# Reading an antibody interface on a MoaD/ThiS family protein

## The starting design

The target is a MoaD/ThiS family protein, one of a group of small sulfur carriers with a ubiquitin-like fold. The binder is an antibody Fv, with residues numbered sequentially along each chain.

Target: MALRIKLFGTLAHLAKTHELNIKLEREKPIGEILREYIPNYDKLKDVIIIVNGLRVNEEFLVKEGDEIKVFPVISGG

Starting design (VH and VL): VH: QVQLQQSGPELVRPGVSVKISCKGSGHTFTDSFIHWVRQSHVKSLEWIGVIDTDSGVTNYNQRFKGKATMTVDKSSSTAYLELARLTSEDSAIYYCSRNDYSDEGLESYWGQGTTLTVSS VL: DIMLTQSPLSLPVSLGDQASISCRSSQGLYYPGQGNFLEWYLQKPGQSPKLLIYKGSNRASGVPDRFSGSGSGTDFILKISRVEAEDLGVYYCFQTYGYPPTFGGGTKLEIK

Predicted structure:
Amino acid sequence: MALRIKLFGTLAHLAKTHELNIKLEREKPIGEILREYIPNYDKLKDVIIIVNGLRVNEEFLVKEGDEIKVFPVISGG
Amino acid sequence: QVQLQQSGPELVRPGVSVKISCKGSGHTFTDSFIHWVRQSHVKSLEWIGVIDTDSGVTNYNQRFKGKATMTVDKSSSTAYLELARLTSEDSAIYYCSRNDYSDEGLESYWGQGTTLTVSS
Amino acid sequence: DIMLTQSPLSLPVSLGDQASISCRSSQGLYYPGQGNFLEWYLQKPGQSPKLLIYKGSNRASGVPDRFSGSGSGTDFILKISRVEAEDLGVYYCFQTYGYPPTFGGGTKLEIK
């Protein structure tokens, strides 16, 4: 089972995909994953990260089977 | 126009279960997150949990694990909250709310509430 | 759990007054690059809550600009520049920084 991340708006454009499917060996902070797979992620501001329906910060540990959706906030950029 | 219509009031004895419904209309049901919240005179507002209507994945407040079960029926655009082994402490108004996230931010819509009275 | 303490519990006003409502959190709600994990809701008499402010200071769609949210760290304020009759009700703050998400106890805005 893979970690599924849906990317919205500008994030989909930067990553050149609307969905990431990532195999994890262990639980990891969601911020580490986004920095690894989304070019120039650190230059974005006001990102909204939803894990299993909850808005979380970048330190939240995610695992395979979690449902993740990430939105940029355009007005904050 | 987004609307959430909840089932009617419930008056029940302790020890039974009830199932509260929350029917959505106006927007696509499967692109949203349904939260359940209860409001009592003693504890005011308490978050019960959230269900992703797309995947059916749930996240529960630890205090409600074993008490609450959230489900969705995509074909009827309806979310459900089942409450088990009711006590008088479960008497409250139960709300569903829909959160829609977009690149413009958060939109939140609430059902009208379902009053649950558990009398001994 | 993160505790949110609102003050005052009741705020009597005359129409047209400015009102200020405070929400104090037992933990900081700010995360760099993501903002504040704090929302404000209004529950009018006989109605369900409605979202006013998210991320501490962002007005939700359709919310008049007389509502403004501010604050840092653990202290947040909702201001209403000129109170109207439709603004009366109970205001709640809500945090999503910690698990579980929690509400403040409410502040009732009412006519003197």
């Amino acid at each position: 089972m893979a970690l599924r991340i849906k990317l919205f708006g500008t994030l989909a454009h930067l990553a050149k995909t609307h969905e990431l499917n990532i195999k994890l060996e262990r639980e990891k902070p969601i911020g580490e994953i986004l920095r690894e797979y989304i070019p120039n992620y650190d230059k974005l501001k006001d990102v909204i990260i939803i894990v299993n329906g909850l808005r979380v910060n970048e330190e939240f540990l995610v695992k395979e089977g979690d449902e993740i959706k990430v939105f940029p906030v355009i007005s904050g950029g | 126009q987004v609307q959430l219509q909840q089932s009617g009031p419930e008056l029940v004895r302790p020890g039974v279960s009830v199932k509260i419904s929350c029917k959505g209309s106006g927007h696509t049901f499967t692109d949203s997150f349904i939260h359940w919240v209860r409001q009592s005179h003693v504890k005011s507002l308490e978050w019960i949990g959230v269900i992703d209507t797309d995947s059916g994945v749930t996240n529960y407040n630890q205090r409600f694990k074993g008490k609450a079960t959230m489900t969705v029926d995509k074909s009827s655009s309806t979310a459900y909250l089942e409450l088990a082994r009711l006590t008088s402490e479960d008497s409250a108004i139960y709300y569903c709310s829909r959160n829609d996230y977009s690149d413009e931010g958060l939109e939140s819509y609430w059902g009208q509430g379902t009053t649950l009275t558990v009398s001994s | 759990d993160i505790m949110l303490t609102q003050s005052p519990l009741s705020l009597p006003v005359s129409l047209g007054d400015q009102a200020s409502i405070s929400c104090r959190s037992s933990q900081g709600l700010y995360y760099p690059g993501q903002g504040n994990f704090l929302e404000w809701y209004l529950q009018k008499p006989g109605q369900s809550p409605k979202l006013l402010i998210y991320k501490g200071s962002n007005r939700a769609s359709g919310v008049p600009d007389r509502f403004s949210g501010s604050g840092s760290g653990t202290d947040f304020i909702l201001k209403i520049s000129r109170v109207e009759a439709e603004d009366l009700g109970v205001y709640y703050c809500f945090q999503t920084y910690g698990y579980p998400p929690t509400f403040g106890g409410g502040t009732k805005l009412e006519i003197k």

No binding was measured here: both the structures and the outcomes come from computation, with each variant judged on its modelled interface.

In the starting model, VH covers the target's strands. Tyr101 in CDR-H3 packs on target Ile48, Ile50 and Phe71, while Phe33 in CDR-H1 covers target Ile50, Gly53 and Lys69. Two CDR-H2 acids form salt bridges: Asp52 with target Lys69, and Asp54 with target Arg4 and Lys6. VL holds the loop at target residues 55 to 59, mainly through CDR-L1.

Each round tests two swaps on the reference, the best design so far. A variant predicted to be better becomes the new reference; otherwise its swaps are dropped.

## VH: CDR-H1 and CDR-H2 along the strands

I'd welcome your opinion on whether VH aspartate 31 to asparagine, with VH valine 57 to threonine, pushes the binder's affinity up or down.

Prediction: Neither direction, it seems; the reference stays. Asp31 (CDR-H1) has no steady contact, and Asn31 only grazes target Lys69. In CDR-H2, Thr57 keeps Val57's packing on target Asn52 and Glu67, probably because the two side chains are similar in size.

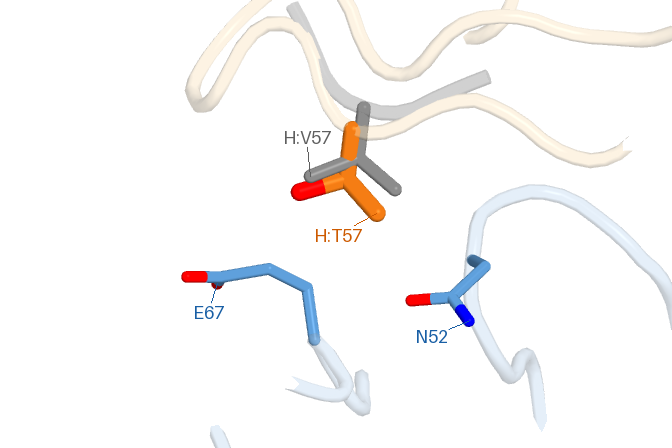
VH valine 57 to threonine beside target Asn52 and Glu67, with the old side chain gray, the new one orange and the target blue. Here and below, any dashes link polar atoms that lie close in one sampled model; the text follows the consensus of the predictions, so the two can differ.

## CDR-H3 and the VL loops

Is binding to the target diminished in the variant with VH tyrosine 101 to serine and VL tyrosine 97 to phenylalanine?

Prediction: Yes, greatly diminished; the reference stays. Tyr101 packs on target Ile48, Ile50 and Phe71, whereas Tyr97 (CDR-L3) only brushes target Asn57. The model does not settle on a reliable pose for the variant. Serine is probably too small and polar to replace tyrosine on this greasy patch, though the VL swap is not tested separately.

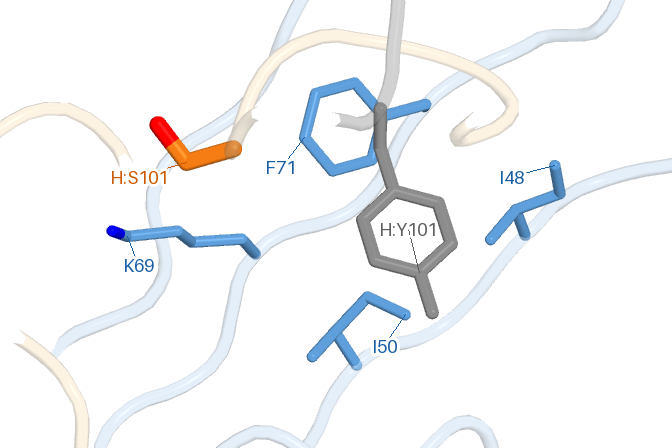
VH tyrosine 101 to serine, laid onto the earlier design's pose, near target Ile48, Ile50, Lys69 and Phe71.

Would VH serine 102 to glycine, together with VL glutamine 34 to threonine, likely compromise the hold of the binder on the target?

Prediction: Yes, likely compromising it severely; the reference stays. Ser102 (CDR-H3) lightly touches target Phe71 and Pro72. Gln34 (CDR-L1) does more: its side chain hydrogen-bonds to the backbone of target Val56 and Glu58, its own backbone bonds to target Arg55, and it packs on target Asn57. The variant's placement is uncertain, but threonine's shorter side chain may not reach the same partners.

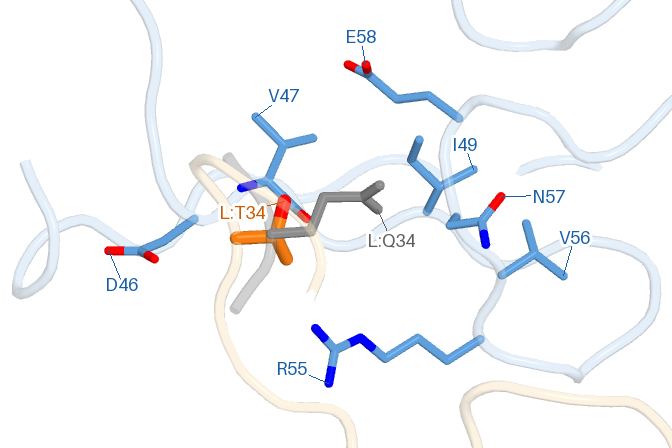
VL glutamine 34 to threonine, laid onto the earlier design's pose, near target Asp46, Val47, Ile49, Arg55, Val56, Asn57 and Glu58.

Is binding to the target worse or better with VH tyrosine 101 to lysine and VL glycine 33 to tyrosine?

Prediction: Far worse; the reference stays. Tyr101 gives up its place on target Ile48, Ile50 and Phe71, and Gly33 (CDR-L1) its backbone-to-backbone hydrogen bond with target Asp46. No trustworthy pose shows what replaces them. A charged lysine is likely a poor match for the hydrophobic patch, but the round cannot divide the blame.

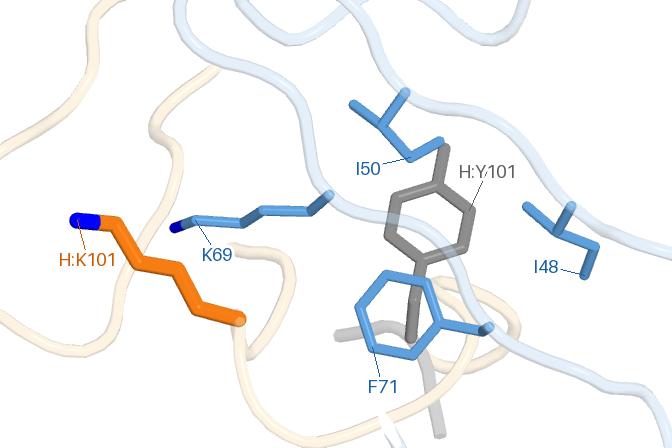
VH tyrosine 101 to lysine, laid onto the earlier design's pose, near target Ile48, Ile50, Lys69 and Phe71.

Does the pairing of VH valine 50 to leucine with VL phenylalanine 37 to tyrosine disrupt the binder's association with the target?

Prediction: Yes, association is severely disrupted; the reference stays. Val50 (CDR-H2) packs on target Gly53 and Leu54, and Phe37 (CDR-L1) on target Arg55, Val56 and Asn57. Both swaps are chemically mild, and without a dependable pose the contacts do not explain so large a predicted loss.

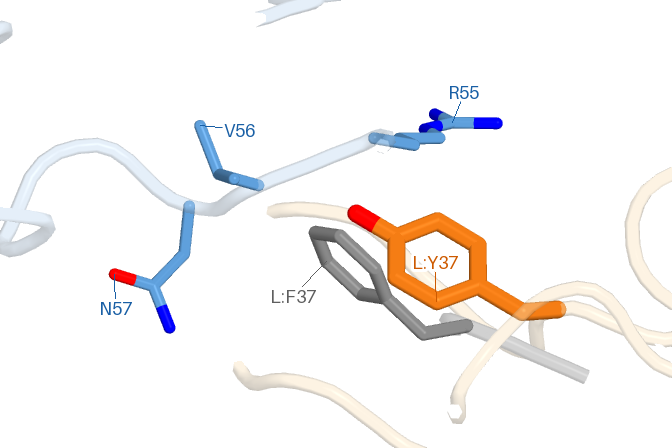
VL phenylalanine 37 to tyrosine near target Arg55, Val56 and Asn57.

## The VH core: CDR-H1, CDR-H2 and CDR-H3

I'd welcome your opinion on whether VH valine 50 to aspartate, with VH tyrosine 101 to serine, pushes the affinity of the binder up or down.

Prediction: Down, by a wide margin; the reference stays. Val50 rests on target Gly53 and Leu54, and Tyr101 on target Ile48, Ile50 and Phe71. The variant's new contacts cannot be read with confidence. Both swaps put a polar or charged group where a larger nonpolar surface had packed, a likely reason for the loss, but their effects remain entangled.

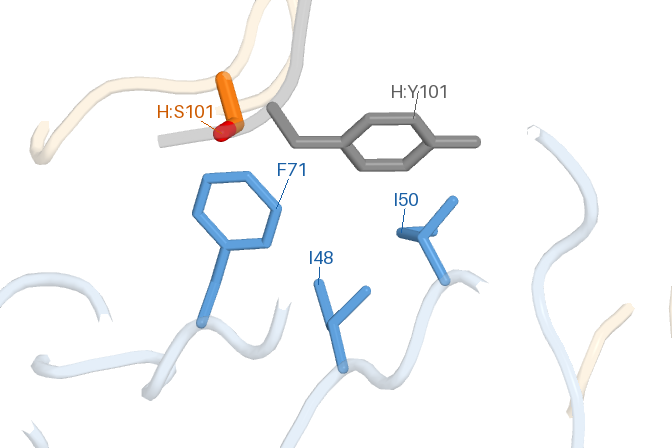
VH tyrosine 101 to serine, laid onto the earlier design's pose, near target Ile48, Ile50 and Phe71.

Is binding to the target diminished in the variant carrying VH phenylalanine 33 to methionine and VH tyrosine 101 to glycine?

Prediction: Yes, plainly diminished; the reference stays. Phe33 packs on target Ile50, Gly53 and Lys69, next to Tyr101's patch. The variant has no well-defined pose. Glycine has no side chain to cover target Ile48, Ile50 and Phe71, which probably hurts; methionine's share is unknown.

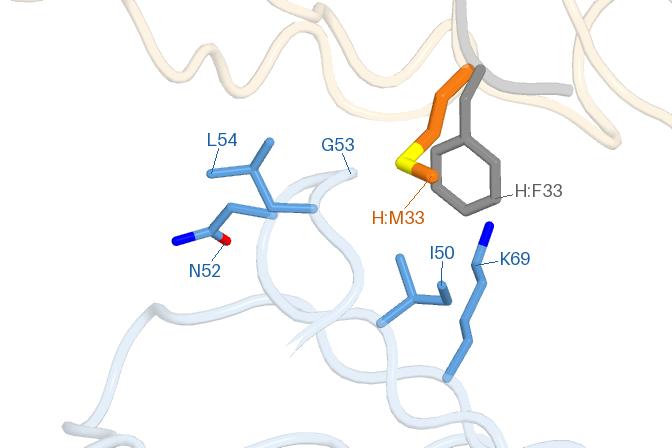
VH phenylalanine 33 to methionine, laid onto the earlier design's pose, near target Ile50, Asn52, Gly53, Leu54 and Lys69.

## The VL face and the central aromatic

Would VL glycine 33 to arginine, together with VL tyrosine 99 to lysine, likely compromise the hold of the binder on the target?

Prediction: Unlikely; the hold would probably tighten, and this variant becomes the reference. Gly33's backbone bond with target Asp46 gives way to an Arg33 side chain that hydrogen-bonds to the backbone of target Asp42 and Leu44 and forms a salt bridge with target Glu58, despite sitting near the like-charged target Arg35. Lys99 (CDR-L3) still packs on target Leu54. Elsewhere, VH Asn59 and VL Tyr31 gain hydrogen bonds to target Asn52 and Glu59. Arginine's charge suits Glu58, a plausible part of the gain.

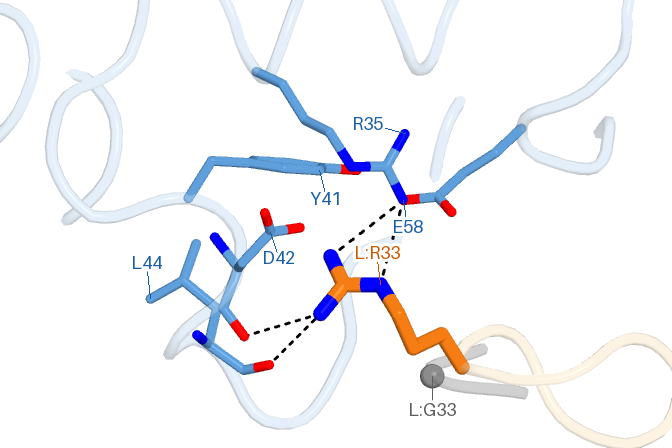
VL glycine 33 to arginine near target Arg35, Tyr41, Asp42, Leu44 and Glu58.

Is binding to the target worse or better with VH tyrosine 101 to tryptophan and VL asparagine 58 to lysine?

Prediction: Better; both swaps carry forward in a new reference. Trp101 keeps Tyr101's contacts with target Ile48, Ile50 and Phe71 and adds target Arg55. In CDR-L2, Asn58 merely grazes target Ser75, while Lys58 packs on target Gly77. Tryptophan's larger aromatic surface may help, though the two swaps are not separated.

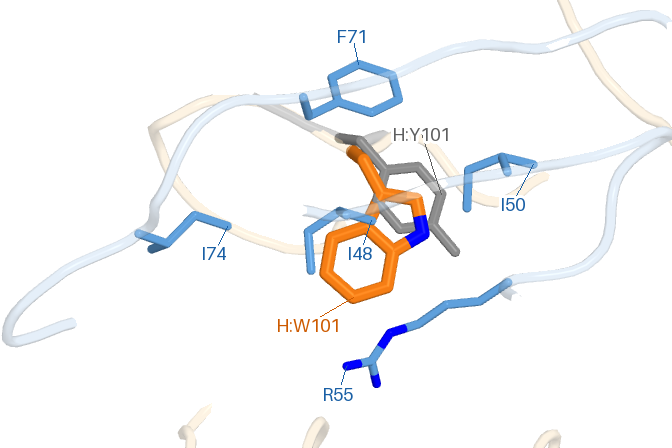
VH tyrosine 101 to tryptophan near target Ile48, Ile50, Arg55, Phe71 and Ile74.

## The polar rim and CDR-L3

Does the combination of VH aspartate 31 to asparagine and VH serine 55 to alanine disrupt the binder's association with the target?

Prediction: No, association is essentially unaffected; the reference stays. In this reference, Asp31 has a salt bridge with target Lys6 and a backbone hydrogen bond to target Lys69. Asn31 only skims target Phe8 and Lys69, while Ala55 (CDR-H2) still packs on target Glu67. VH Asp54 gains a salt bridge with target Lys69, which may offset the one lost.

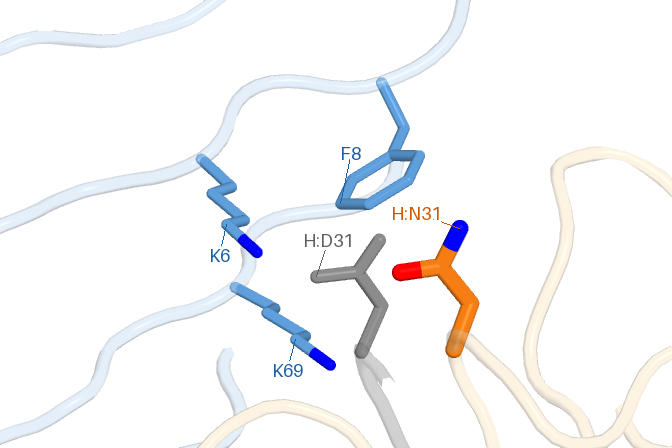
VH aspartate 31 to asparagine near target Lys6, Phe8 and Lys69.

I'd welcome your opinion on whether VL glycine 35 to isoleucine, with VL proline 101 to leucine, pushes the affinity of the binder up or down.

Prediction: Down; the reference stays. Locally little changes: residue 35 (CDR-L1) still just touches target Arg55, and residue 101 (CDR-L3) still packs on target Leu54. Elsewhere, VH Trp101 loses target Ile50 and VL Gln34 loses hydrogen bonds to target Arg55 and Val56. Those losses may outweigh new contacts from VH Phe33 to target Phe71 and VH Asp54 to target Lys69.

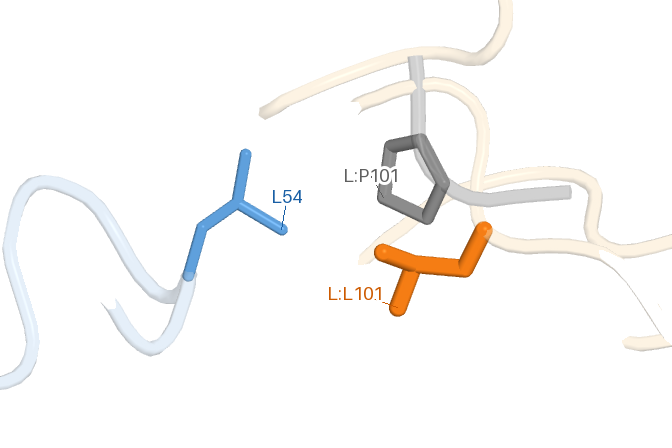
VL proline 101 to leucine near target Leu54.

Is binding to the target diminished in the variant with VH serine 55 to leucine and VL proline 101 to serine?

Prediction: Yes, diminished; the reference stays. Leu55 still packs on target Glu67, but Ser101 has no steady contact where Pro101 covered target Leu54. VL Gln34 also loses its hydrogen bond to target Val56, while VH Asp31 and Asp54 gain salt bridges with target Lys69. The small, polar serine is probably a weaker partner for Leu54.

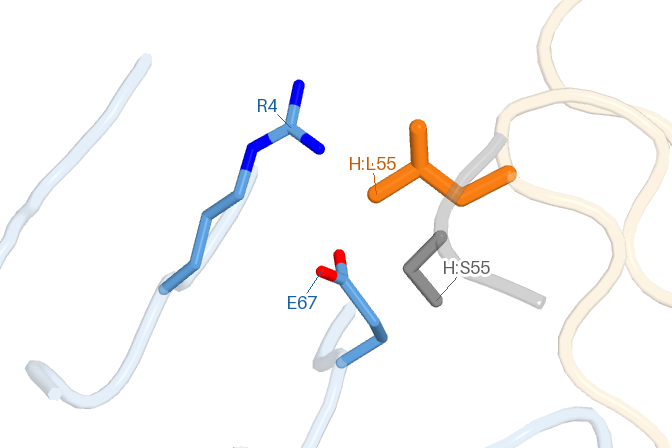
VH serine 55 to leucine near target Arg4 and Glu67.

Would VH phenylalanine 33 to glutamate, together with VH serine 102 to tyrosine, likely compromise the hold of the binder on the target?

Prediction: Unlikely; the hold probably stays about the same, and so does the reference. Phe33 packs on target Ile50, Asn52, Gly53 and Lys69; Glu33 keeps only the last two but adds a salt bridge with Lys69. Tyr102 loses Ser102's faint touch on target Phe71, and VH Asp31 loses its salt bridge with target Lys6. Opposite charges at Lys69 may make up for the lost packing.

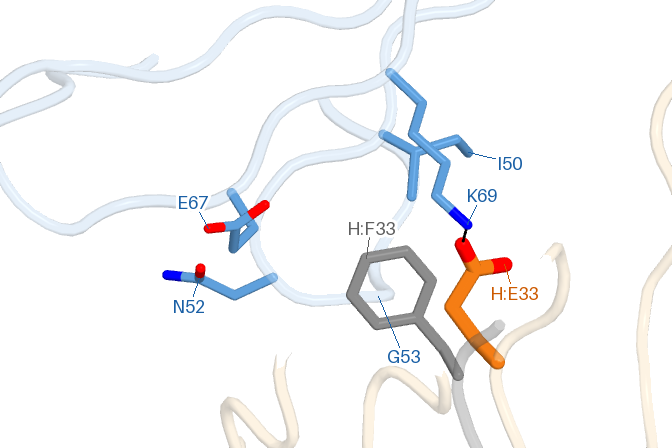
VH phenylalanine 33 to glutamate near target Ile50, Asn52, Gly53, Glu67 and Lys69.

Is binding to the target worse or better with VH aspartate 31 to proline and VH serine 55 to aspartate?

Prediction: Worse; the reference stays. Pro31 drops Asp31's salt bridge with target Lys6 and its backbone bond to target Lys69, leaving a glancing contact with Lys69. Asp55 replaces Ser55's packing with a negative charge close to the negative target Glu67. Repulsion there is a likely contributor.

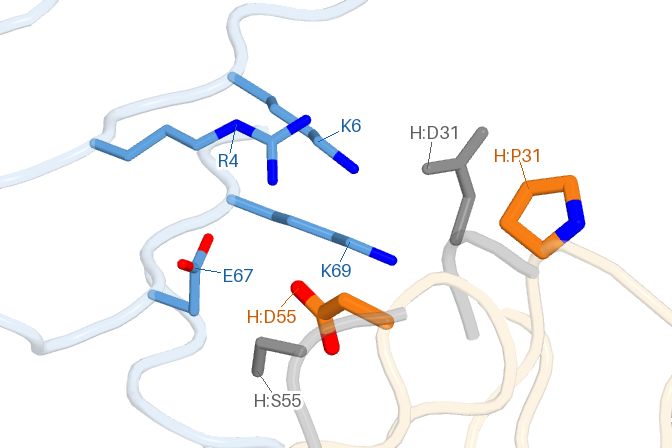
VH serine 55 to aspartate and VH aspartate 31 to proline near target Arg4, Lys6, Glu67 and Lys69.

Does pairing VH aspartate 31 to asparagine with VL tyrosine 97 to tryptophan disrupt the binder's association with the target?

Prediction: No, association is promoted, and both swaps enter a new reference. Asn31 trades Asp31's bonds with target Lys6 and Lys69 for packing on target Phe8, and VH Asp54 gains a salt bridge with Lys69. Trp97 touches target Asn57 as lightly as Tyr97 did. The contacts do not clearly explain the gain, since Asn31 brought none in its earlier pairings.

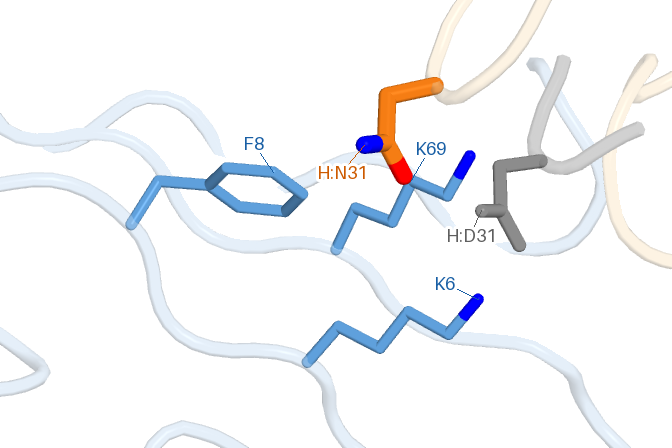
VH aspartate 31 to asparagine near target Lys6, Phe8 and Lys69.

I'd welcome your opinion on whether VH serine 55 to alanine, with VL glycine 98 to asparagine, pushes the affinity of the binder up or down.

Prediction: Neither direction, it seems; the reference stays. Ala55 packs on target Glu67 as Ser55 does, and residue 98 (CDR-L3) has no steady contact before or after. Serine and alanine are both small, so similar packing is unsurprising.

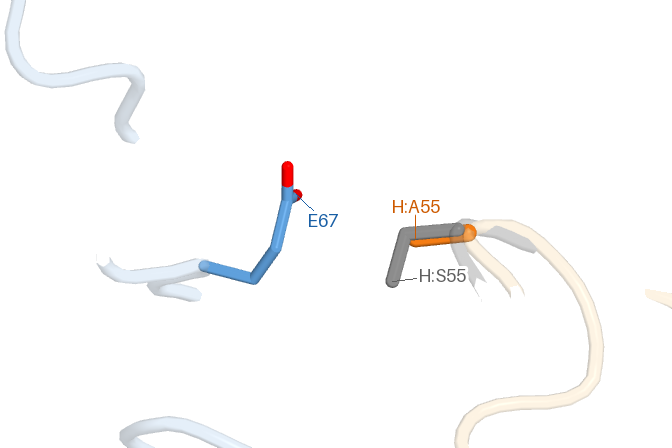
VH serine 55 to alanine near target Glu67.

## The final design

The best design overall is the reference set by the asparagine 31 and tryptophan 97 pairing. It is predicted to bind far better than the start, and carries VH Asn31 and Trp101 with VL Arg33, Lys58, Trp97 and Lys99.

Final design (VH and VL): VH: QVQLQQSGPELVRPGVSVKISCKGSGHTFTNSFIHWVRQSHVKSLEWIGVIDTDSGVTNYNQRFKGKATMTVDKSSSTAYLELARLTSEDSAIYYCSRNDWSDEGLESYWGQGTTLTVSS VL: DIMLTQSPLSLPVSLGDQASISCRSSQGLYYPRQGNFLEWYLQKPGQSPKLLIYKGSKRASGVPDRFSGSGSGTDFILKISRVEAEDLGVYYCFQTWGKPPTFGGGTKLEIK

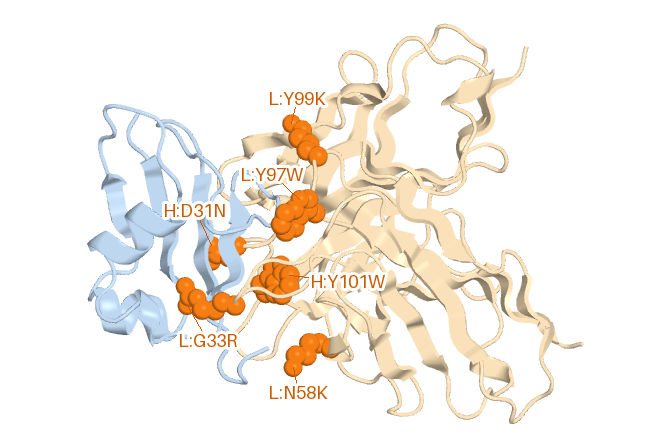
The whole final complex, with the target pale blue, the binder pale orange and the side chains that differ from the start as orange spheres.

## What this target wants from a binder

The predictions favor a large aromatic at VH 101, over target Ile48, Ile50 and Phe71. Tryptophan arrives in an improved design, while serine, lysine and glycine appear only in weakened ones, always with a partner swap. Valine is the safe choice at VH 50, beside target Gly53 and Leu54; leucine and aspartate both sit in failed pairs.

Around target Lys6 and Lys69, acids at VH 52 and 54 make fitting salt bridges, although neither was varied. VH 33 can apparently be phenylalanine or glutamate. At VH 31, asparagine is tolerated or better, while proline appears in a weakened pair. Facing target Glu67, VH 55 favors small, uncharged serine or alanine; leucine and aspartate both coincide with losses.

On VL, the predictions favor arginine at 33, near target Glu58, and keeping Gln34 and Phe37 on the loop at target residues 55 to 58. Lysine at 58 and 99 and tryptophan at 97 come with gains, but none was tested alone. Proline at 101 looks worth keeping over target Leu54, since both replacements belong to weakened pairs.

Above all, avoid small or charged residues at the central aromatic position, and negative charge beside Glu67.